# Designing a nanobody against a HigA antitoxin

The target is a bacterial HigA family addiction module antidote protein, possibly just one domain of it.

Target sequence: MRHKLAISIHVPPRRINEIVHGKRAITADTALRLARFFGTSEQFWVNLQARYDLERERDRIATELADIHPLDLAS

Starting nanobody, numbered sequentially along the chain: QVQLVESGGGLVQAGGSLRLSCAASGRTSDIVLVGWFRQAPGKEREFVAAIEIESGTTYYADSVKGRFTISRDNAKNTVYLQMNSLKPEDTAVYYCAAVLAIRTPEPLILELYWGQGTQVTVSS

Backbone model:
Amino acid sequence: MRHKLAISIHVPPRRINEIVHGKRAITADTALRLARFFGTSEQFWVNLQARYDLERERDRIATELADIHPLDLAS
Amino acid sequence: QVQLVESGGGLVQAGGSLRLSCAASGRTSDIVLVGWFRQAPGKEREFVAAIEIESGTTYYADSVKGRFTISRDNAKNTVYLQMNSLKPEDTAVYYCAAVLAIRTPEPLILELYWGQGTQVTVSS
């Protein structure tokens, strides 16, 4: 079914396989095509990728984030 | 790995109703979207309806808006398509599709699964 999905949204079969196997981020172009095929909002696909990116990056830089302190505006 | 089993298809007269079910089993916690598609003989598979699993947001093709309702039962891992005011042009094989977002350390993996299809025939 992966090859048929690629044909349905007019992307090369390799590109769909890379998206399905997580070898490429969901770009705006791909999000538009997935939204058209699945009838969803375009934002659904963009937000799915963004949430994944934030979760991954939060884990990667957890120690560095702990050293960043909220801005103190009272002074 | 997810398995999808459709049920509820059949023969119905125009103006009638049917309710399709799509029961998911396996690694269902990764499912982010479930949709219904249909394919009439000699035509391409077309979008009917979809539901976002976490938010419950629904989407419909213009041709079914107001007549079909997609819903889900989270406890049963089942998505339903209530089809009312059926017309002969609704005759098709209806397929359930599920999109899984599998979070690994890297990369994000999307998987697409299809059910076997269930025939809906609307007689005039």

All the structures and outcomes here come from computational prediction, and none has been measured in the lab.

## The CDR3 loop and the CDR1 contact

What happens when E106F puts an aromatic ring in the nanobody's CDR3? Predicted binding is essentially unchanged. The glutamate only grazes the target's Y52 and R56, and the phenylalanine is just as peripheral, also brushing G22. A salt bridge appears between binder E111 and target R2 without any evident benefit, and the starting design stays.

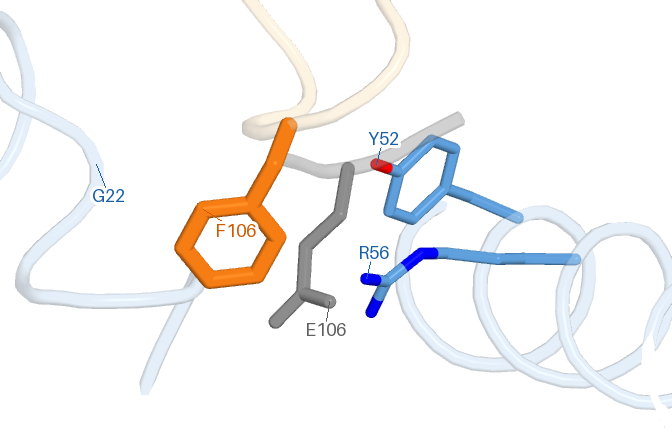
E106F near target G22, Y52 and R56, with the old side chain in gray, the new one in orange and target residues in blue. The close-ups each come from a single predicted structure, whose polar contacts are dashed; the text goes by what most predictions agree on, which may be fewer bonds.

Can CDR1 take the substitution L33M? It is predicted to impair binding severely. Leucine nestles among the target's F38, T40, F44 and W45, whereas the mutant cannot be placed on the target with confidence. This largely aromatic patch may prefer a compact, branched side chain, though there are no reliable new contacts to confirm that.

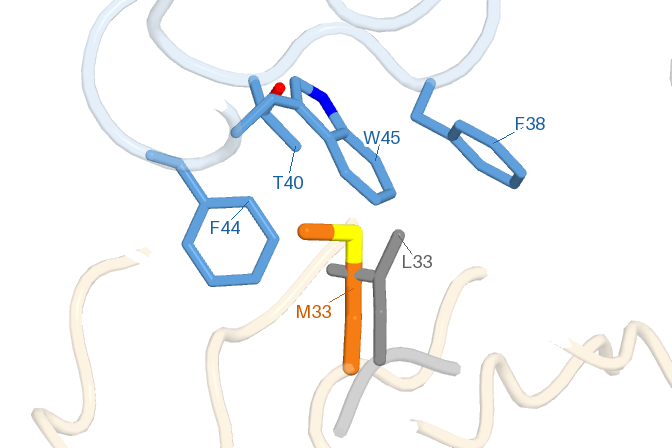
L33M with target F38, T40, F44 and W45.

How does P107R affect CDR3? The predicted effect is positive. Proline only skims the target's G22, K23 and Y52, while the arginine hydrogen-bonds to Y52 through its backbone. Binder L108 gives up its own backbone bond to that tyrosine, and binder R103 now leans against it. Removing proline frees a backbone NH and loosens the loop, which may let it settle better around Y52. P107R is carried forward.

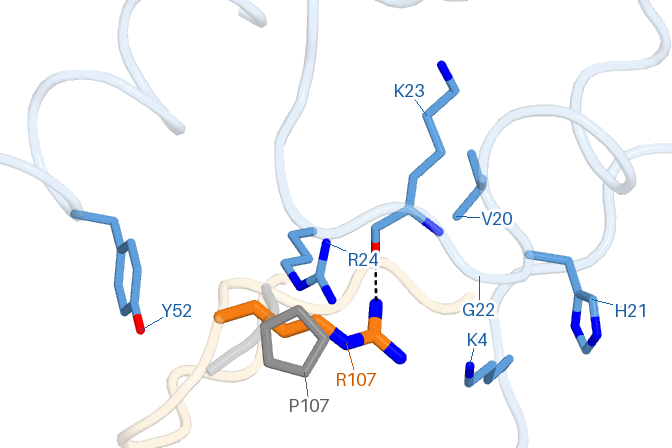
P107R with target residues including G22, K23, R24 and Y52.

What about the polar substitution L108N next door? This mutant is predicted to destabilize the complex strongly. Leucine lies against the target's L48 and Y52. Asparagine still touches Y52 and makes a backbone hydrogen bond to it, but L48 is left behind, and binder P105 loses its backbone bond to target R56. The new bond seems a poor exchange for a well-fitted hydrophobic side chain.

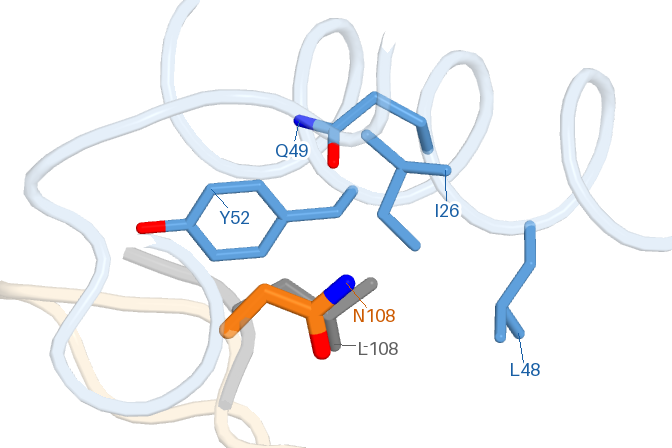
L108N with target I26, L48, Q49 and Y52.

Does I102L, a change of branching in CDR3, make a difference? The prediction barely moves. Neither isomer keeps up a contact with the target, which probably explains the indifference, and I102 stays.

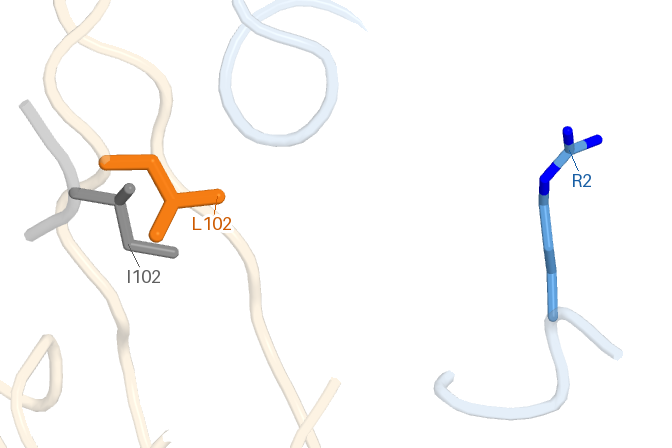
I102L with target R2.

## The two ends of CDR3

What does a negative charge do late in CDR3, with L112D? It is predicted to improve binding. Leucine rests against the target's L5 and F38, whereas aspartate contacts I16 and hydrogen-bonds to its backbone. The nanobody repositions, bringing its V99 and L110 against I16 too, and its R103 no longer sits close to the like-charged target R51.

A short carboxylate is well suited to accepting a bond from a backbone NH, so it may anchor this new arrangement. The best design so far is now P107R/L112D.

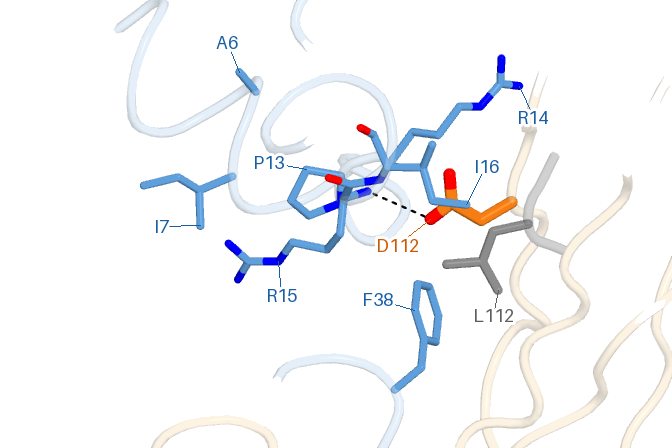
L112D with target residues including P13, R14, R15, I16 and F38.

And if D112R reverses that charge? The predicted effect is strongly negative. Arginine lies against the target's F38 instead of bonding to the I16 backbone, and the binding geometry changes. Binder V99 leaves I16, while binder R107 loses the contacts it has by now made with target K23 and R24. A long hydrogen-bond donor apparently cannot do the job of a short acceptor.

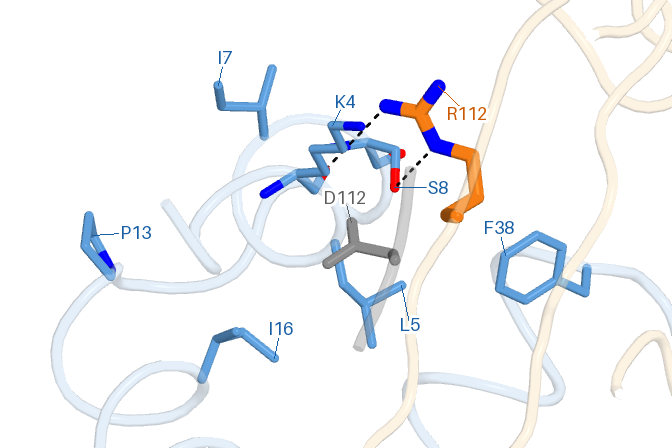
D112R with target residues including L5, P13, I16 and F38.

Does P105A, which removes another CDR3 proline, matter? Predicted binding stays about level. Alanine makes the same backbone hydrogen bond to the target's R56, suggesting that the main chain is what counts here. A new contact between binder Y95 and target H10 brings no clear gain, so the proline is retained.

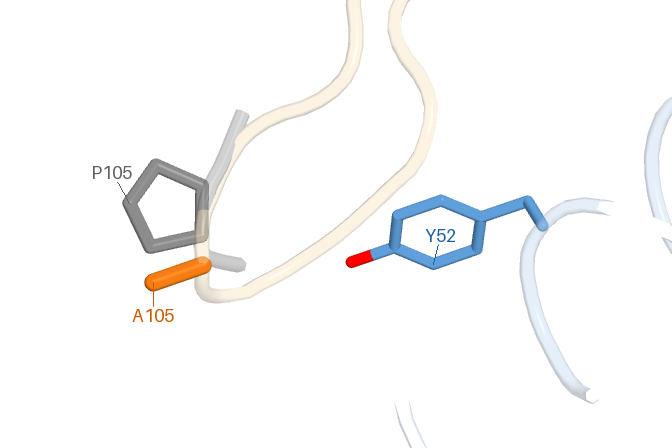
P105A with target Y52.

## CDR2 and the loop around the target's G39

How does the larger side chain of A50L fare in CDR2? It is predicted to impair binding heavily. Alanine hardly reaches the target's F38, and leucine does make contact with both F38 and T40. However, binder F47 loses F38 and G39, and binder Y59 loses its hydrogen bond to target S41. The extra bulk probably props apart surfaces that otherwise fit closely.

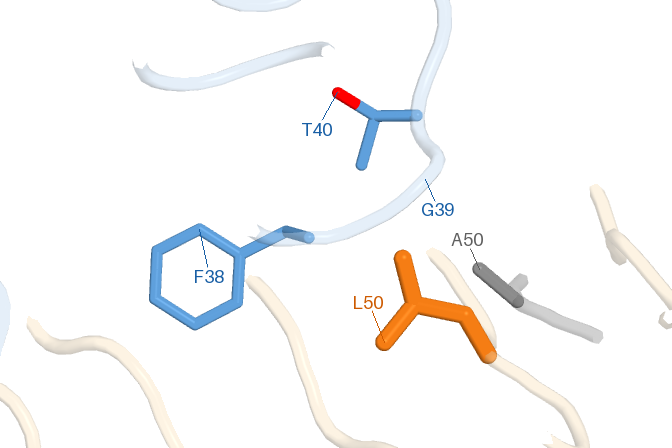
A50L with target F38, G39 and T40.

## CDR3 along the target's helices

What follows when R103L swaps a CDR3 charge for a hydrophobic group? The complex is predicted to be greatly destabilized. Both side chains touch the target's Y52, but only arginine forms a salt bridge with E55. The nanobody shifts, losing the backbone bonds from its T104 and P105 to target Y52 and R56, along with its V99 contact with I16.

Binder A101 gains a contact with target L48, and binder E106 a backbone bond to Y52, yet these do not compensate. The salt bridge likely helps hold the loop in register.

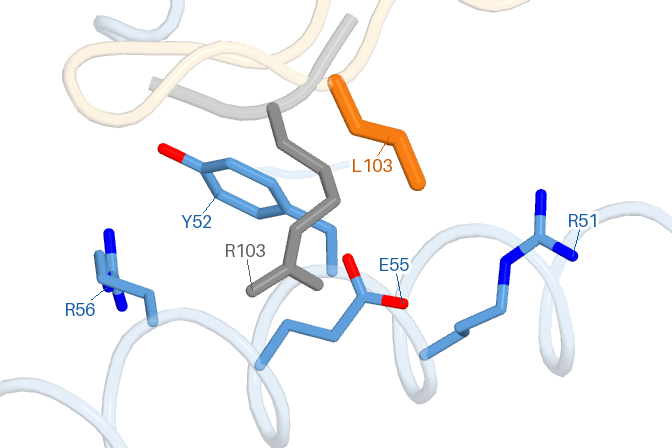
R103L with target R51, Y52, E55 and R56.

Is L108W, with its broad ring system, a match for the same helix? The predicted effect is negative, and large. Tryptophan touches the target's L48 and Y52 just as leucine does, but binder T104 and P105 lose their backbone bonds and binder R107 parts from target R24. Taken with L108N, this suggests the site needs both hydrophobic character and moderate size.

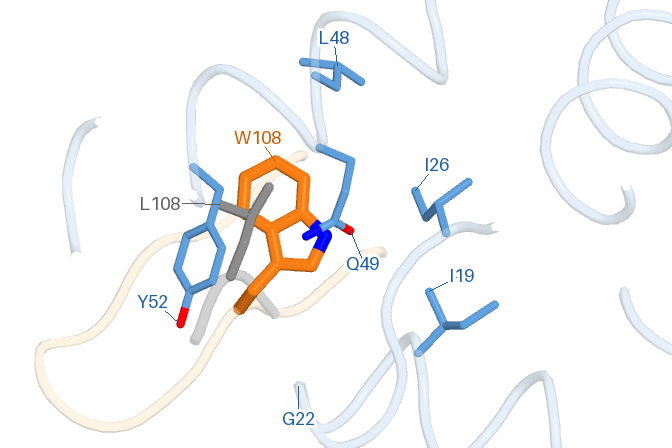
L108W with target residues including I26, L48, Q49 and Y52.

What does an aromatic residue do at the end of CDR3, in D112Y? It is predicted to impair binding. Tyrosine settles against the target's V20 and F38 and gives up aspartate's bond to the I16 backbone. As the nanobody moves, its V99, P105 and R107 lose their links to target I16, R56 and K23, respectively. Leucine, arginine and tyrosine all end up against F38 and all trail aspartate, which points to the backbone bond as the useful feature.

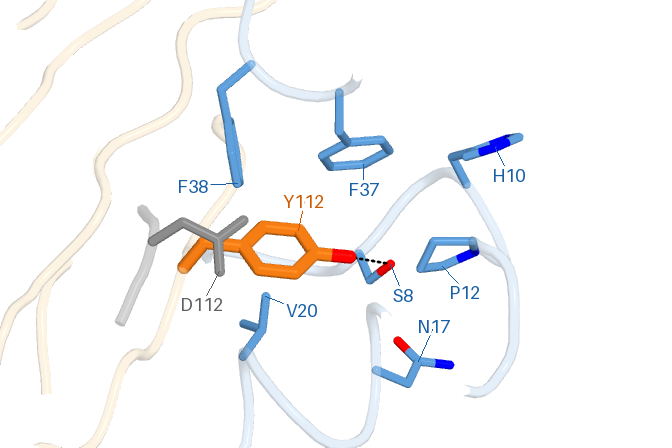
D112Y with target residues including V20, F37 and F38.

## CDR1 and the aromatic patch

How does L33F sit among the target's own aromatic rings? Predicted binding is badly impaired. Phenylalanine keeps leucine's contacts with target F38, T40 and F44 but misses W45. With methionine also faring poorly, the likely requirement is leucine's particular shape, which hydrophobicity alone cannot replace.

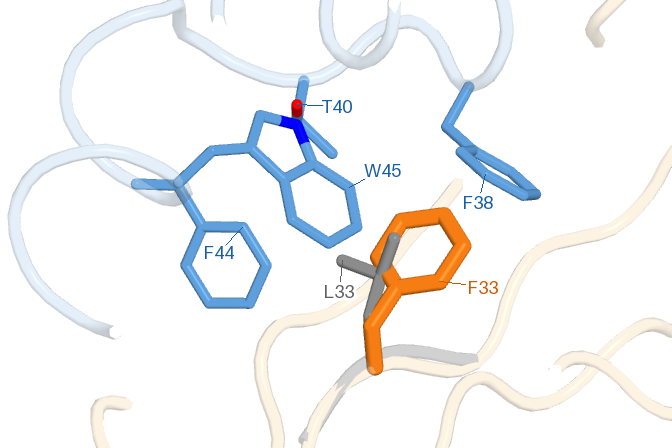
L33F with target F38, T40, F44 and W45.

Does the added carbon of V32I register? The predicted effect is neutral. Valine and isoleucine both lie against the target's F44 and L48, so either branched side chain seems to fit. Binder A101 gains a contact with L48 while binder R107 loses its bond to target K23, and V32 is kept.

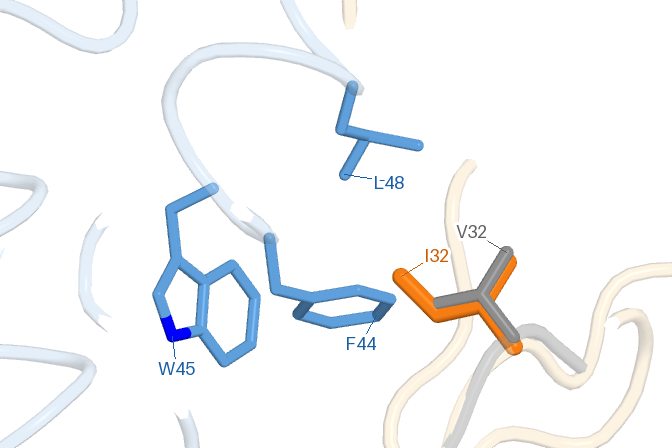
V32I with target F44, W45 and L48.

## Contacts with the target's loops

What changes when R107M leaves this CDR3 side chain long but uncharged? The mutant is predicted to destabilize the complex. Methionine preserves the backbone bond to the target's Y52, but touches G22 in place of arginine's contact with R24 and hydrogen bond to the K23 backbone. Binder R103 also ends up near the like-charged target R51. Arginine therefore seems to offer more than the absence of proline, probably through its hydrogen-bonding tip.

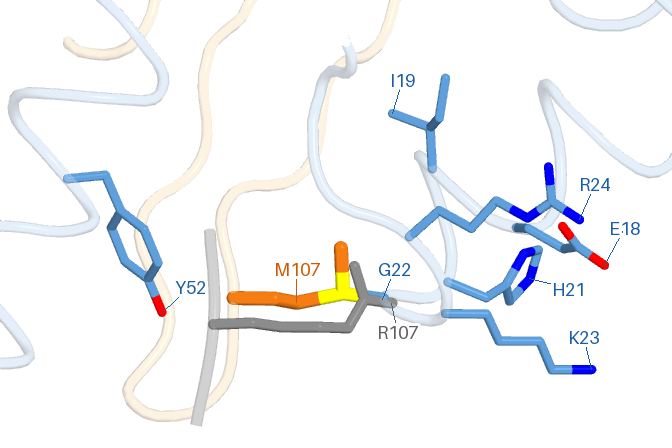
R107M with target residues including G22, K23, R24 and Y52.

Can arginine stand in for a CDR2 tyrosine, in Y59R? The substitution is predicted to impair binding sharply. Tyrosine covers the target's G39, T40 and S41 and hydrogen-bonds to S41, while arginine keeps only the G39 and T40 contacts. A rigid ring with a hydroxyl presumably matches this stretch better than a flexible, charged chain.

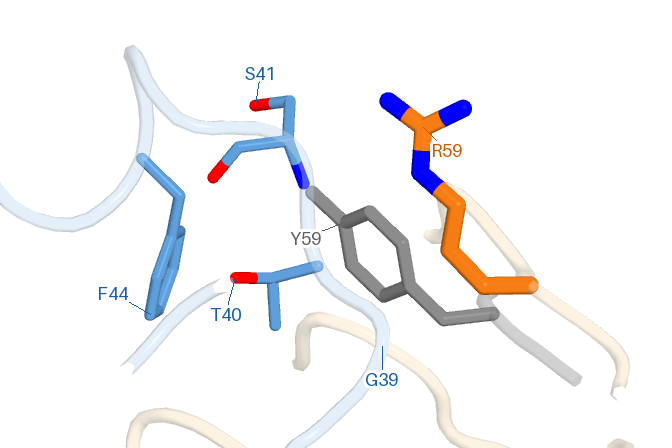
Y59R with target G39, T40, S41 and F44.

## What this target wants from a binder

The best design overall is P107R/L112D. It is predicted to bind far better than the starting nanobody, with moderate confidence in the modelled interface.

Final sequence: QVQLVESGGGLVQAGGSLRLSCAASGRTSDIVLVGWFRQAPGKEREFVAAIEIESGTTYYADSVKGRFTISRDNAKNTVYLQMNSLKPEDTAVYYCAAVLAIRTPERLILEDYWGQGTQVTVSS

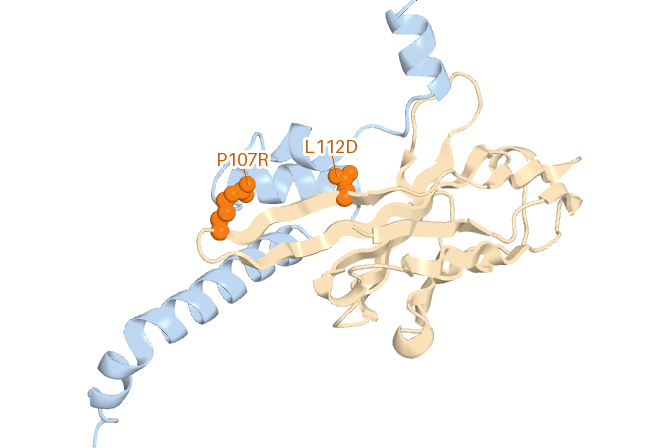
The whole final complex, with the target in pale blue, the binder in pale orange and the side chains that differ from the start as orange spheres.

The predictions favor closely fitted hydrophobic side chains against the target's F38, F44, W45, L48 and Y52. On the binder, that means leucine at 33 and 108, and valine or isoleucine at 32. Binder F37, F47, V99, L110 and W114 add further hydrophobic contacts, although none of them was varied.

Around that core, the models prefer specific polar partners: binder Y59 for target S41, R103 for E55, R107 for the K23 backbone and D112 for the I16 backbone. Binder E54 also pairs with target R51, an untested contact. CDR3 does best when its backbone stays bonded to the target's Y52 and R56, while the side chains at binder positions 102, 105 and 106 tolerate the substitutions tried.

The predictions argue against added bulk at binder positions 50 and 108, a small polar residue at 108, methionine or phenylalanine at 33, and long or aromatic side chains at 112. They also discourage trading away the polar contacts at 59, 103 and 107, even for a residue that still touches the target.